The target, a GreA/GreB transcription elongation factor C-terminal domain-containing protein from Micrococcales: MEDVVEKIWMTPTALQRLQEELAELTRGGAQSSARARELRGLIEHAEVAAKPDDGRVEPGMQVSVRFESTGREATFLLGSRALAGLDPTVEVDVYSADSPLGRALVGSTVGSTVTFTPPAGQQRVSVLAAVPFA

The starting nanobody: QVQLQESGGGLVQAGGSLRLSCAASGRTDSIHYMGWFRQAPGTEREFVAAILKIGGTTYYADSVKGRFTISIDKAKNTVYLQMNSLKPEDTAVYYCAAASGGRSAYGEFYWGQGTQVTVSS

The site was a set of target strands carrying Gln62, Ser64 and the stretch from Leu128 to Val131, flanked by loops that included the acidic Asp53 and Asp54. The nanobody, numbered sequentially here, met it with all three CDRs and part of its framework. All structures and binding outcomes below were computed, and none was measured.

The first mutant carried G107L, in CDR3, where glycine only grazed the target's Gln62, Thr75 and Val92. The predicted effect was positive, and it became the running best. Leu107 lay against target Gln62, Val63, Thr75 and Val131, and its backbone hydrogen-bonded to Gln62. It probably filled space that glycine had left empty.

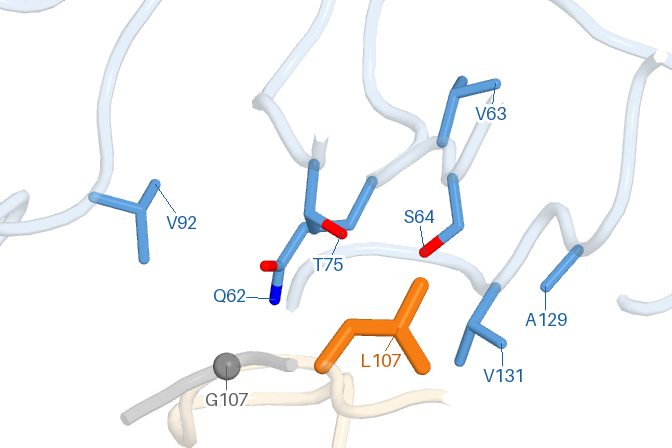
G107L near target Gln62, Val63, Thr75 and Val131, with the old side chain gray, the new one orange and target residues blue. Dashes in these pictures mark polar contacts in a single prediction; the text follows the consensus of the predictions, so the two can differ.

F109L replaced a CDR3 ring that rested on the target's Leu128 and Ala129. The calculation strongly disfavored it. Leucine is also hydrophobic, but the complex could no longer be placed reliably, suggesting that this patch needed a broad, flat side chain.

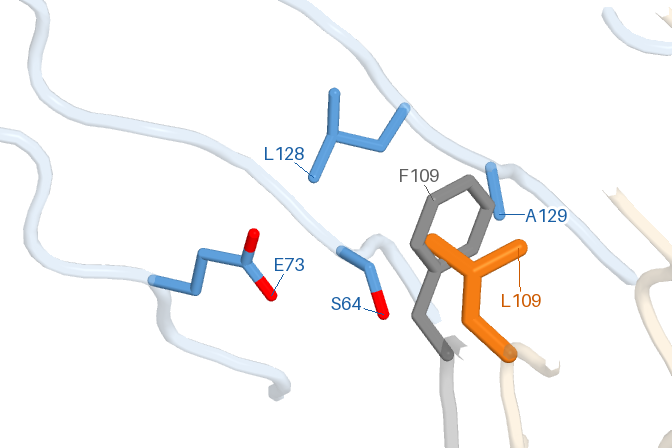
F109L beside target Leu128 and Ala129.

R103E reversed the charge of a CDR3 residue whose backbone hydrogen-bonded to that of target Ala134. By the model, this mutant was far less likely to bind. No dependable pose emerged; a carboxylate may have been repelled by the acidic target surface.

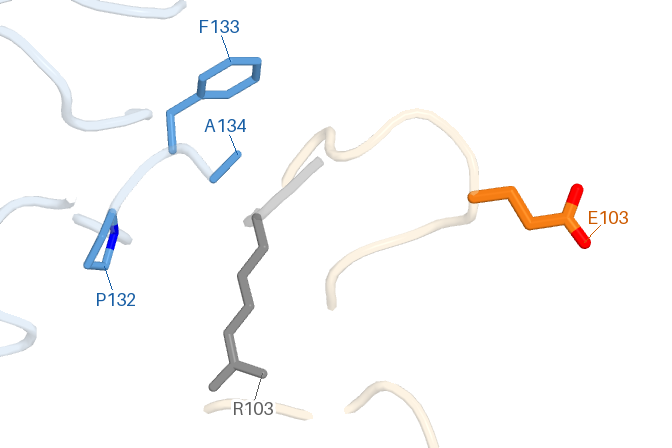
R103E, laid onto the earlier pose, near target Pro132, Phe133 and Ala134.

R103D+Y106D changed the same arginine along with a CDR3 tyrosine that lay on target Val92. The pair was computed to be highly unfavorable. The binding mode was again uncertain, consistent with a penalty for negative charge, although the two edits could not be separated.

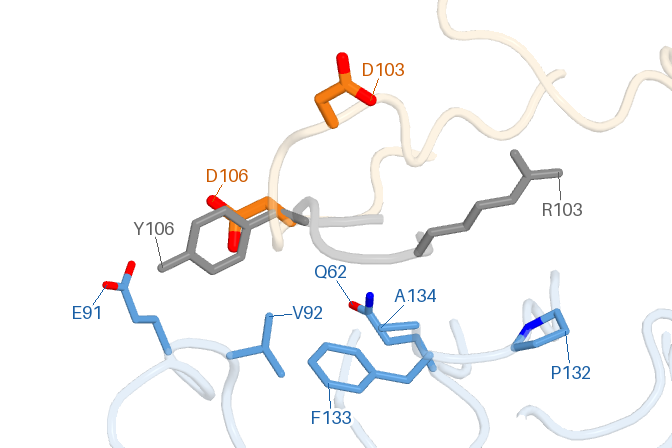
R103D+Y106D, laid onto the earlier pose, near target Glu91, Val92 and Ala134.

In CDR2, L52N altered a leucine that pressed against the target's Asp53. The calculation favored this mutant, which became the running best. Asn52 hydrogen-bonded to Asp53, and a small amide was presumably a better neighbor for the carboxylate than a hydrocarbon had been.

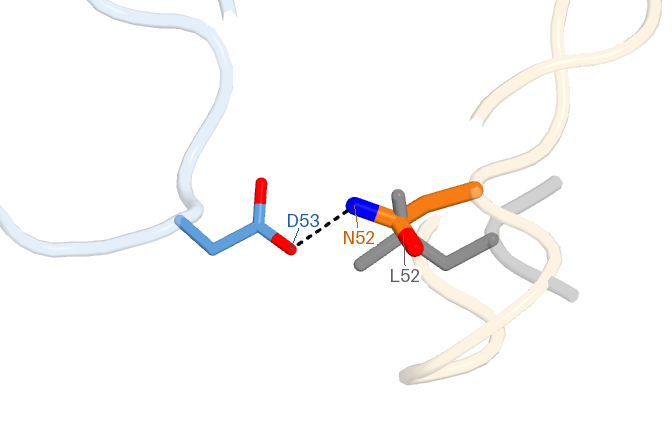
L52N beside target Asp53.

A105V enlarged a CDR3 alanine that brushed target Gln62. The predicted effect was neutral, and the edit was not kept. Val105 bonded to Gln62 through its backbone, so the extra methyl groups apparently added little.

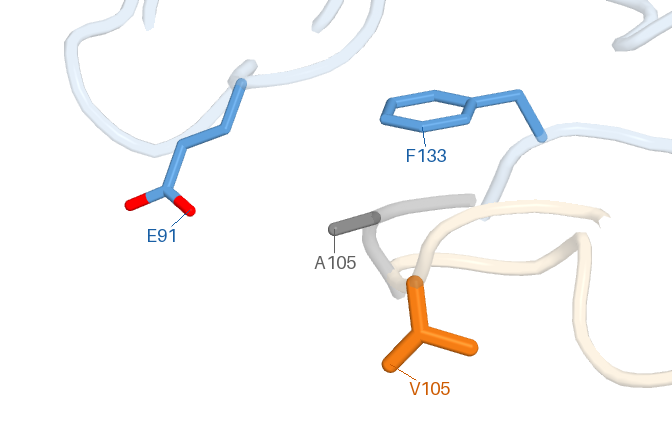
A105V near target Glu91 and Phe133.

Y106L+F109W exchanged the tyrosine on target Val92 and the phenylalanine on target Leu128 and Ala129. The predicted effect was negative. Leu106 also reached target Thr75 and Trp109 hydrogen-bonded to target Ser64, but framework Glu44 lost its salt bridge to target Arg124 while Arg45 gained one to target Glu73. The binder may have shifted, and either edit could have been responsible.

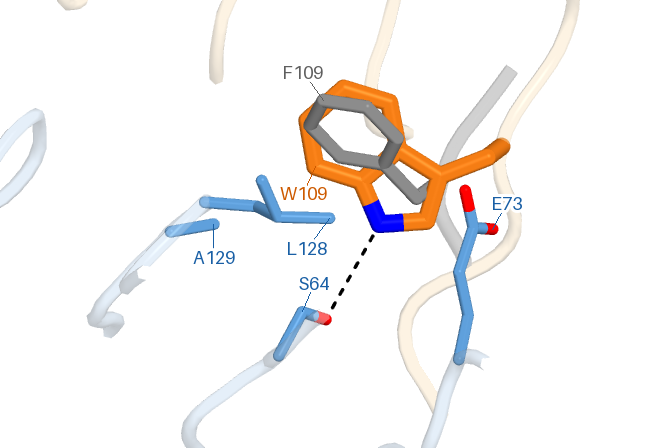
F109W among target Ser64, Glu73, Leu128 and Ala129.

N52H replaced the asparagine that hydrogen-bonded to target Asp53. It was computed to be unfavorable. Histidine kept that bond and added packing, but the binder's Tyr59 lost a hydrogen bond to the backbone of target Gly55. The ring was perhaps too bulky.

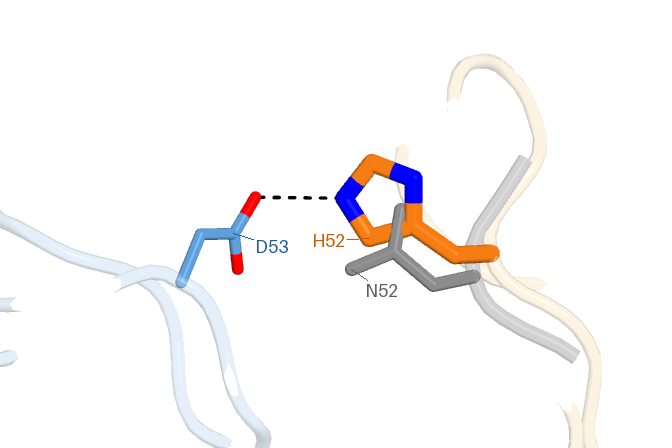
N52H beside target Asp53.

In CDR1, H32N removed a histidine that hydrogen-bonded to target Asp53 and lay against both it and Val131. The model judged this mutant less likely to bind. Asn32 retained only the Val131 contact, probably being too short to span both residues.

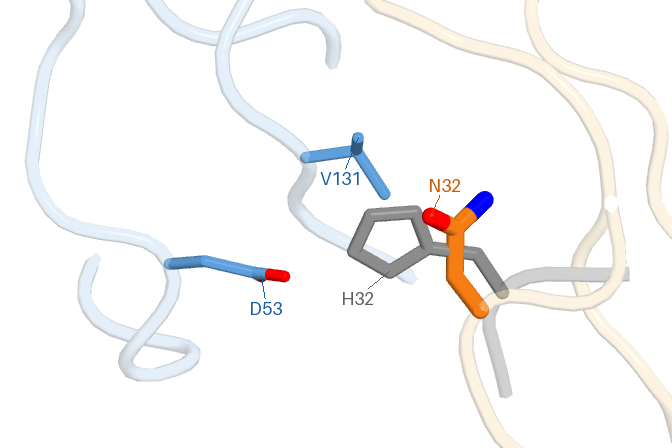
H32N with target Asp53 and Val131.

Y33L changed the neighboring tyrosine, which covered the target's Val110, Ala129, Ala130 and Val131 and hydrogen-bonded to the Ala130 backbone. The calculation disfavored it. Leucine touched only Val110 and Ala129, and the loss of both coverage and the hydrogen bond was the likely cost.

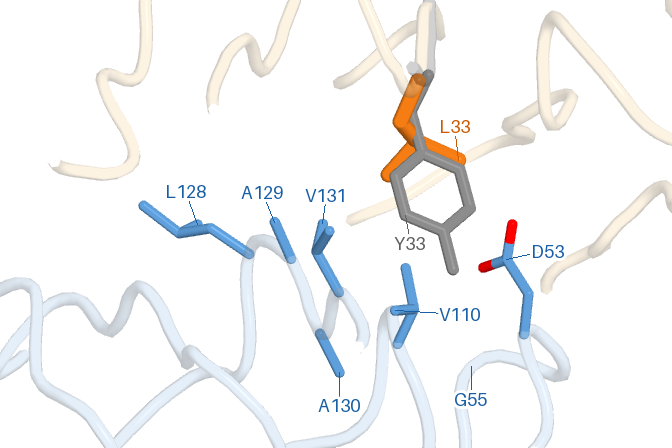
Y33L near target Val110, Ala129, Ala130 and Val131.

R103N+F109Y altered the arginine, by then only skimming target Ala134, and the ring on target Leu128 and Ala129. Predicted binding was essentially unchanged, and the running best stood. Tyr109 kept the ring's contacts, while Asn103 lightly touched target Pro132 and Ala134. In this pairing at least, position 103 seemed not to require a positive charge.

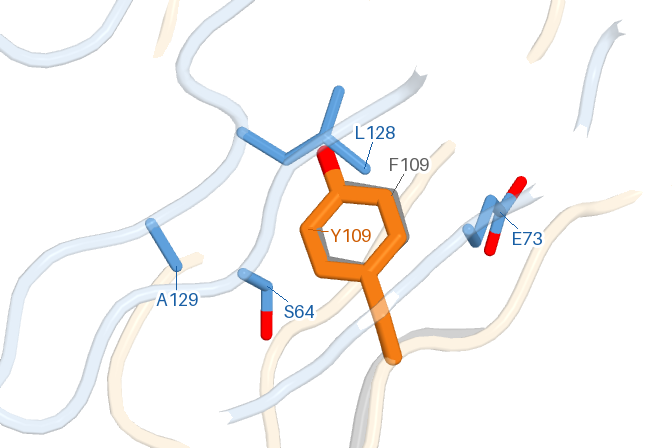
F109Y beside target Leu128 and Ala129.

I54T changed a CDR2 isoleucine in glancing contact with target Asp53. The calculation was indifferent, and the edit was dropped. Thr54 made no lasting contact with the target, as might be expected at the rim of an interface.

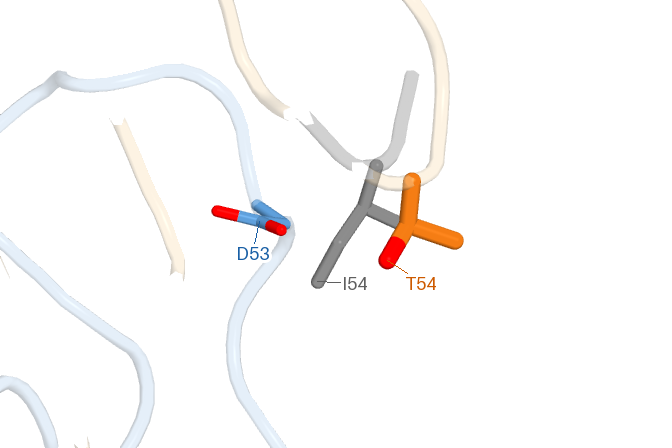
I54T near target Asp53.

Y33W put a larger ring in place of the tyrosine on target Val110 and Ala129 to Val131. The predicted effect was strongly negative. Tryptophan kept only the Val110 contact and lost the bond to Ala130, suggesting that it could not fit where tyrosine had.

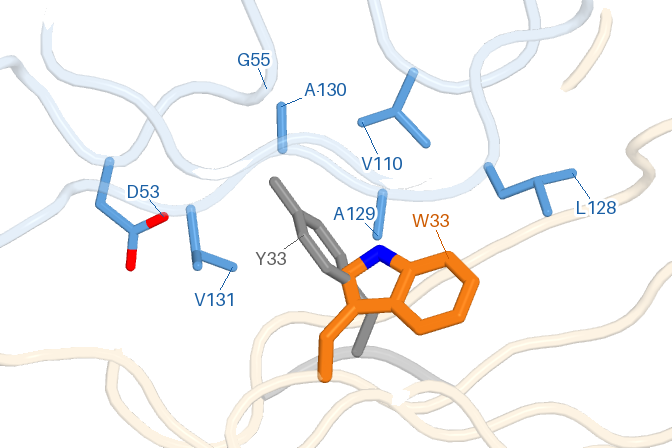
Y33W near target Val110, Ala129, Ala130 and Val131.

Y33I gave that same tyrosine's place to a branched aliphatic residue. By the model, binding became much less likely. The nanobody had no well-defined position on the target. Taken together, the three replacements implied that both the shape and the hydroxyl of tyrosine mattered.

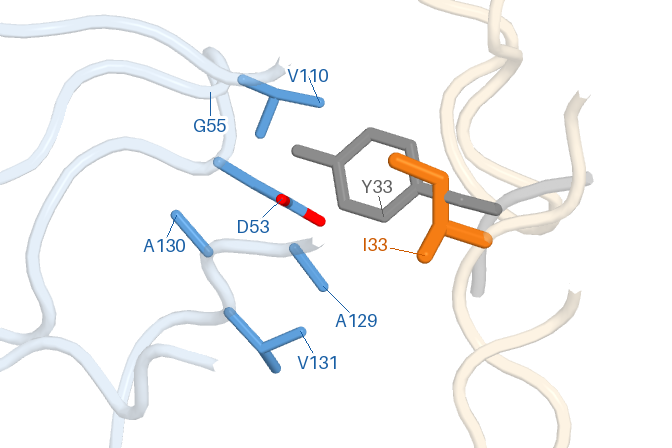
Y33I near target Val110, Ala129, Ala130 and Val131.

G55R+Y106R replaced a CDR2 glycine with no persistent target contact and the CDR3 tyrosine on target Val92. The pair was computed to be favorable and became the running best. Arg55 lay against target Asp53, without a salt bridge, and Arg106 kept the Val92 contact. Added positive charge may have suited the acidic target, but neither edit could be credited alone.

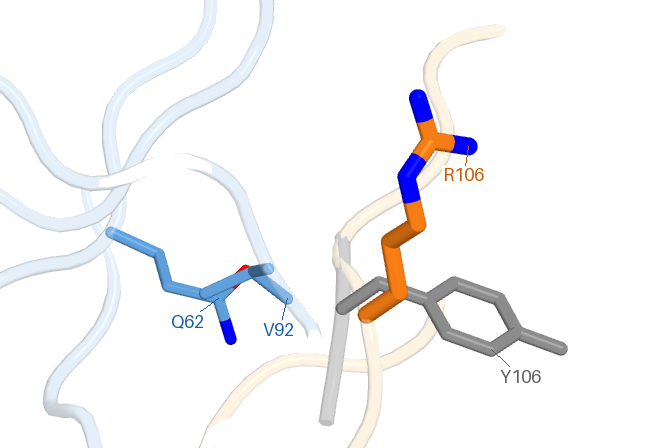
Y106R near target Gln62 and Val92.

R106D then reversed the charge of the arginine resting on target Val92. The predicted effect was negative. Aspartate barely reached target Gln62 and Val92, and the binder's Arg103 lost a backbone bond to target Pro132. Short reach and negative charge could both have contributed.

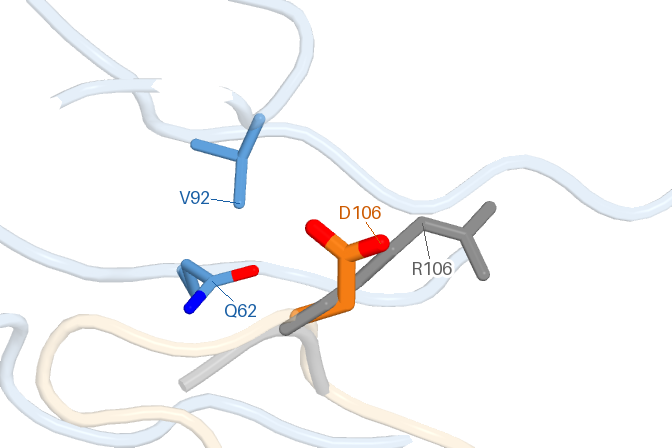
R106D near target Gln62 and Val92.

N52R placed arginine where asparagine hydrogen-bonded to target Asp53. The calculation disfavored it heavily. Arg52 did form a salt bridge with Asp53, so the contacts did not explain the result. As with histidine, the position may have lacked room for a large residue.

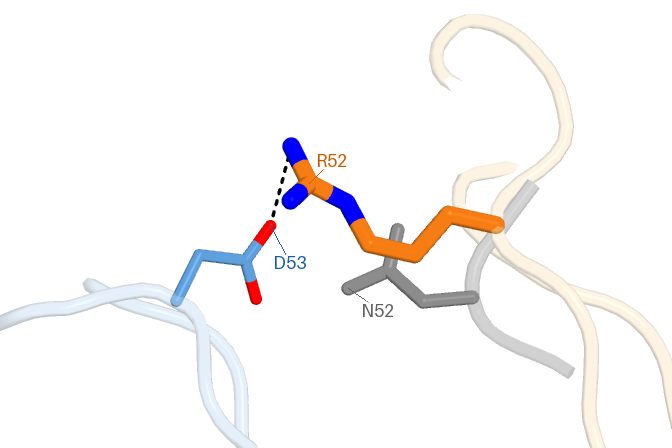
N52R beside target Asp53.

R103I+L107Q changed the arginine whose backbone bonded to target Gln62, Pro132 and Ala134, and the leucine seated on target Gln62, Val63, Thr75 and Val131. This mutant was far less likely to bind, by the model. Ile103 merely leaned on Ala134, Gln107 scarcely met Thr75, and both residues' backbone bonds were gone. Lost packing and a displaced CDR3 were plausible causes, with each edit's share unknown.

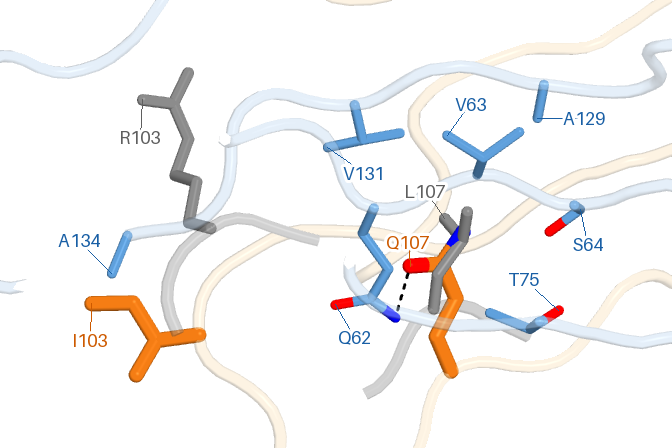
R103I+L107Q near target Gln62, Val63, Thr75, Val131 and Ala134.

The best design overall carried L52N+G55R+Y106R+G107L. It had a confidently modelled interface and was predicted to be far more likely to bind than the start. Its sequence was: QVQLQESGGGLVQAGGSLRLSCAASGRTDSIHYMGWFRQAPGTEREFVAAINKIRGTTYYADSVKGRFTISIDKAKNTVYLQMNSLKPEDTAVYYCAAASGGRSARLEFYWGQGTQVTVSS

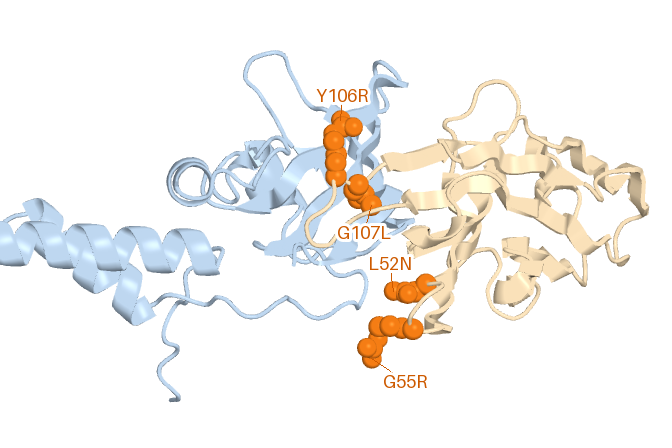
The final complex, with the target pale blue, the binder pale orange and side chains that differ from the start as orange spheres.

For this target, the predictions favored a binder that covered the exposed strands with well-fitted side chains. That meant Tyr33 over target Val110 and Val131, bonded to the Ala130 backbone; leucine at 107 against target Val63, Thr75 and Val131; and phenylalanine, or probably tyrosine, at 109 on target Leu128 and Ala129. Framework Phe37 and Trp111 also covered Leu128, though neither was varied, and the CDR3 backbone held target Gln62.

Around target Asp53, the predictions favored hydrogen-bonding partners of the right size, histidine at binder position 32 and asparagine at 52. Arginines at binder positions 55 and 106 were favored as a pair, while 54 and 105 tolerated the modest changes tried. The calculations argued against acidic residues at 103 or 106, bulky residues at 52, leucine at 109 and every tested replacement of Tyr33.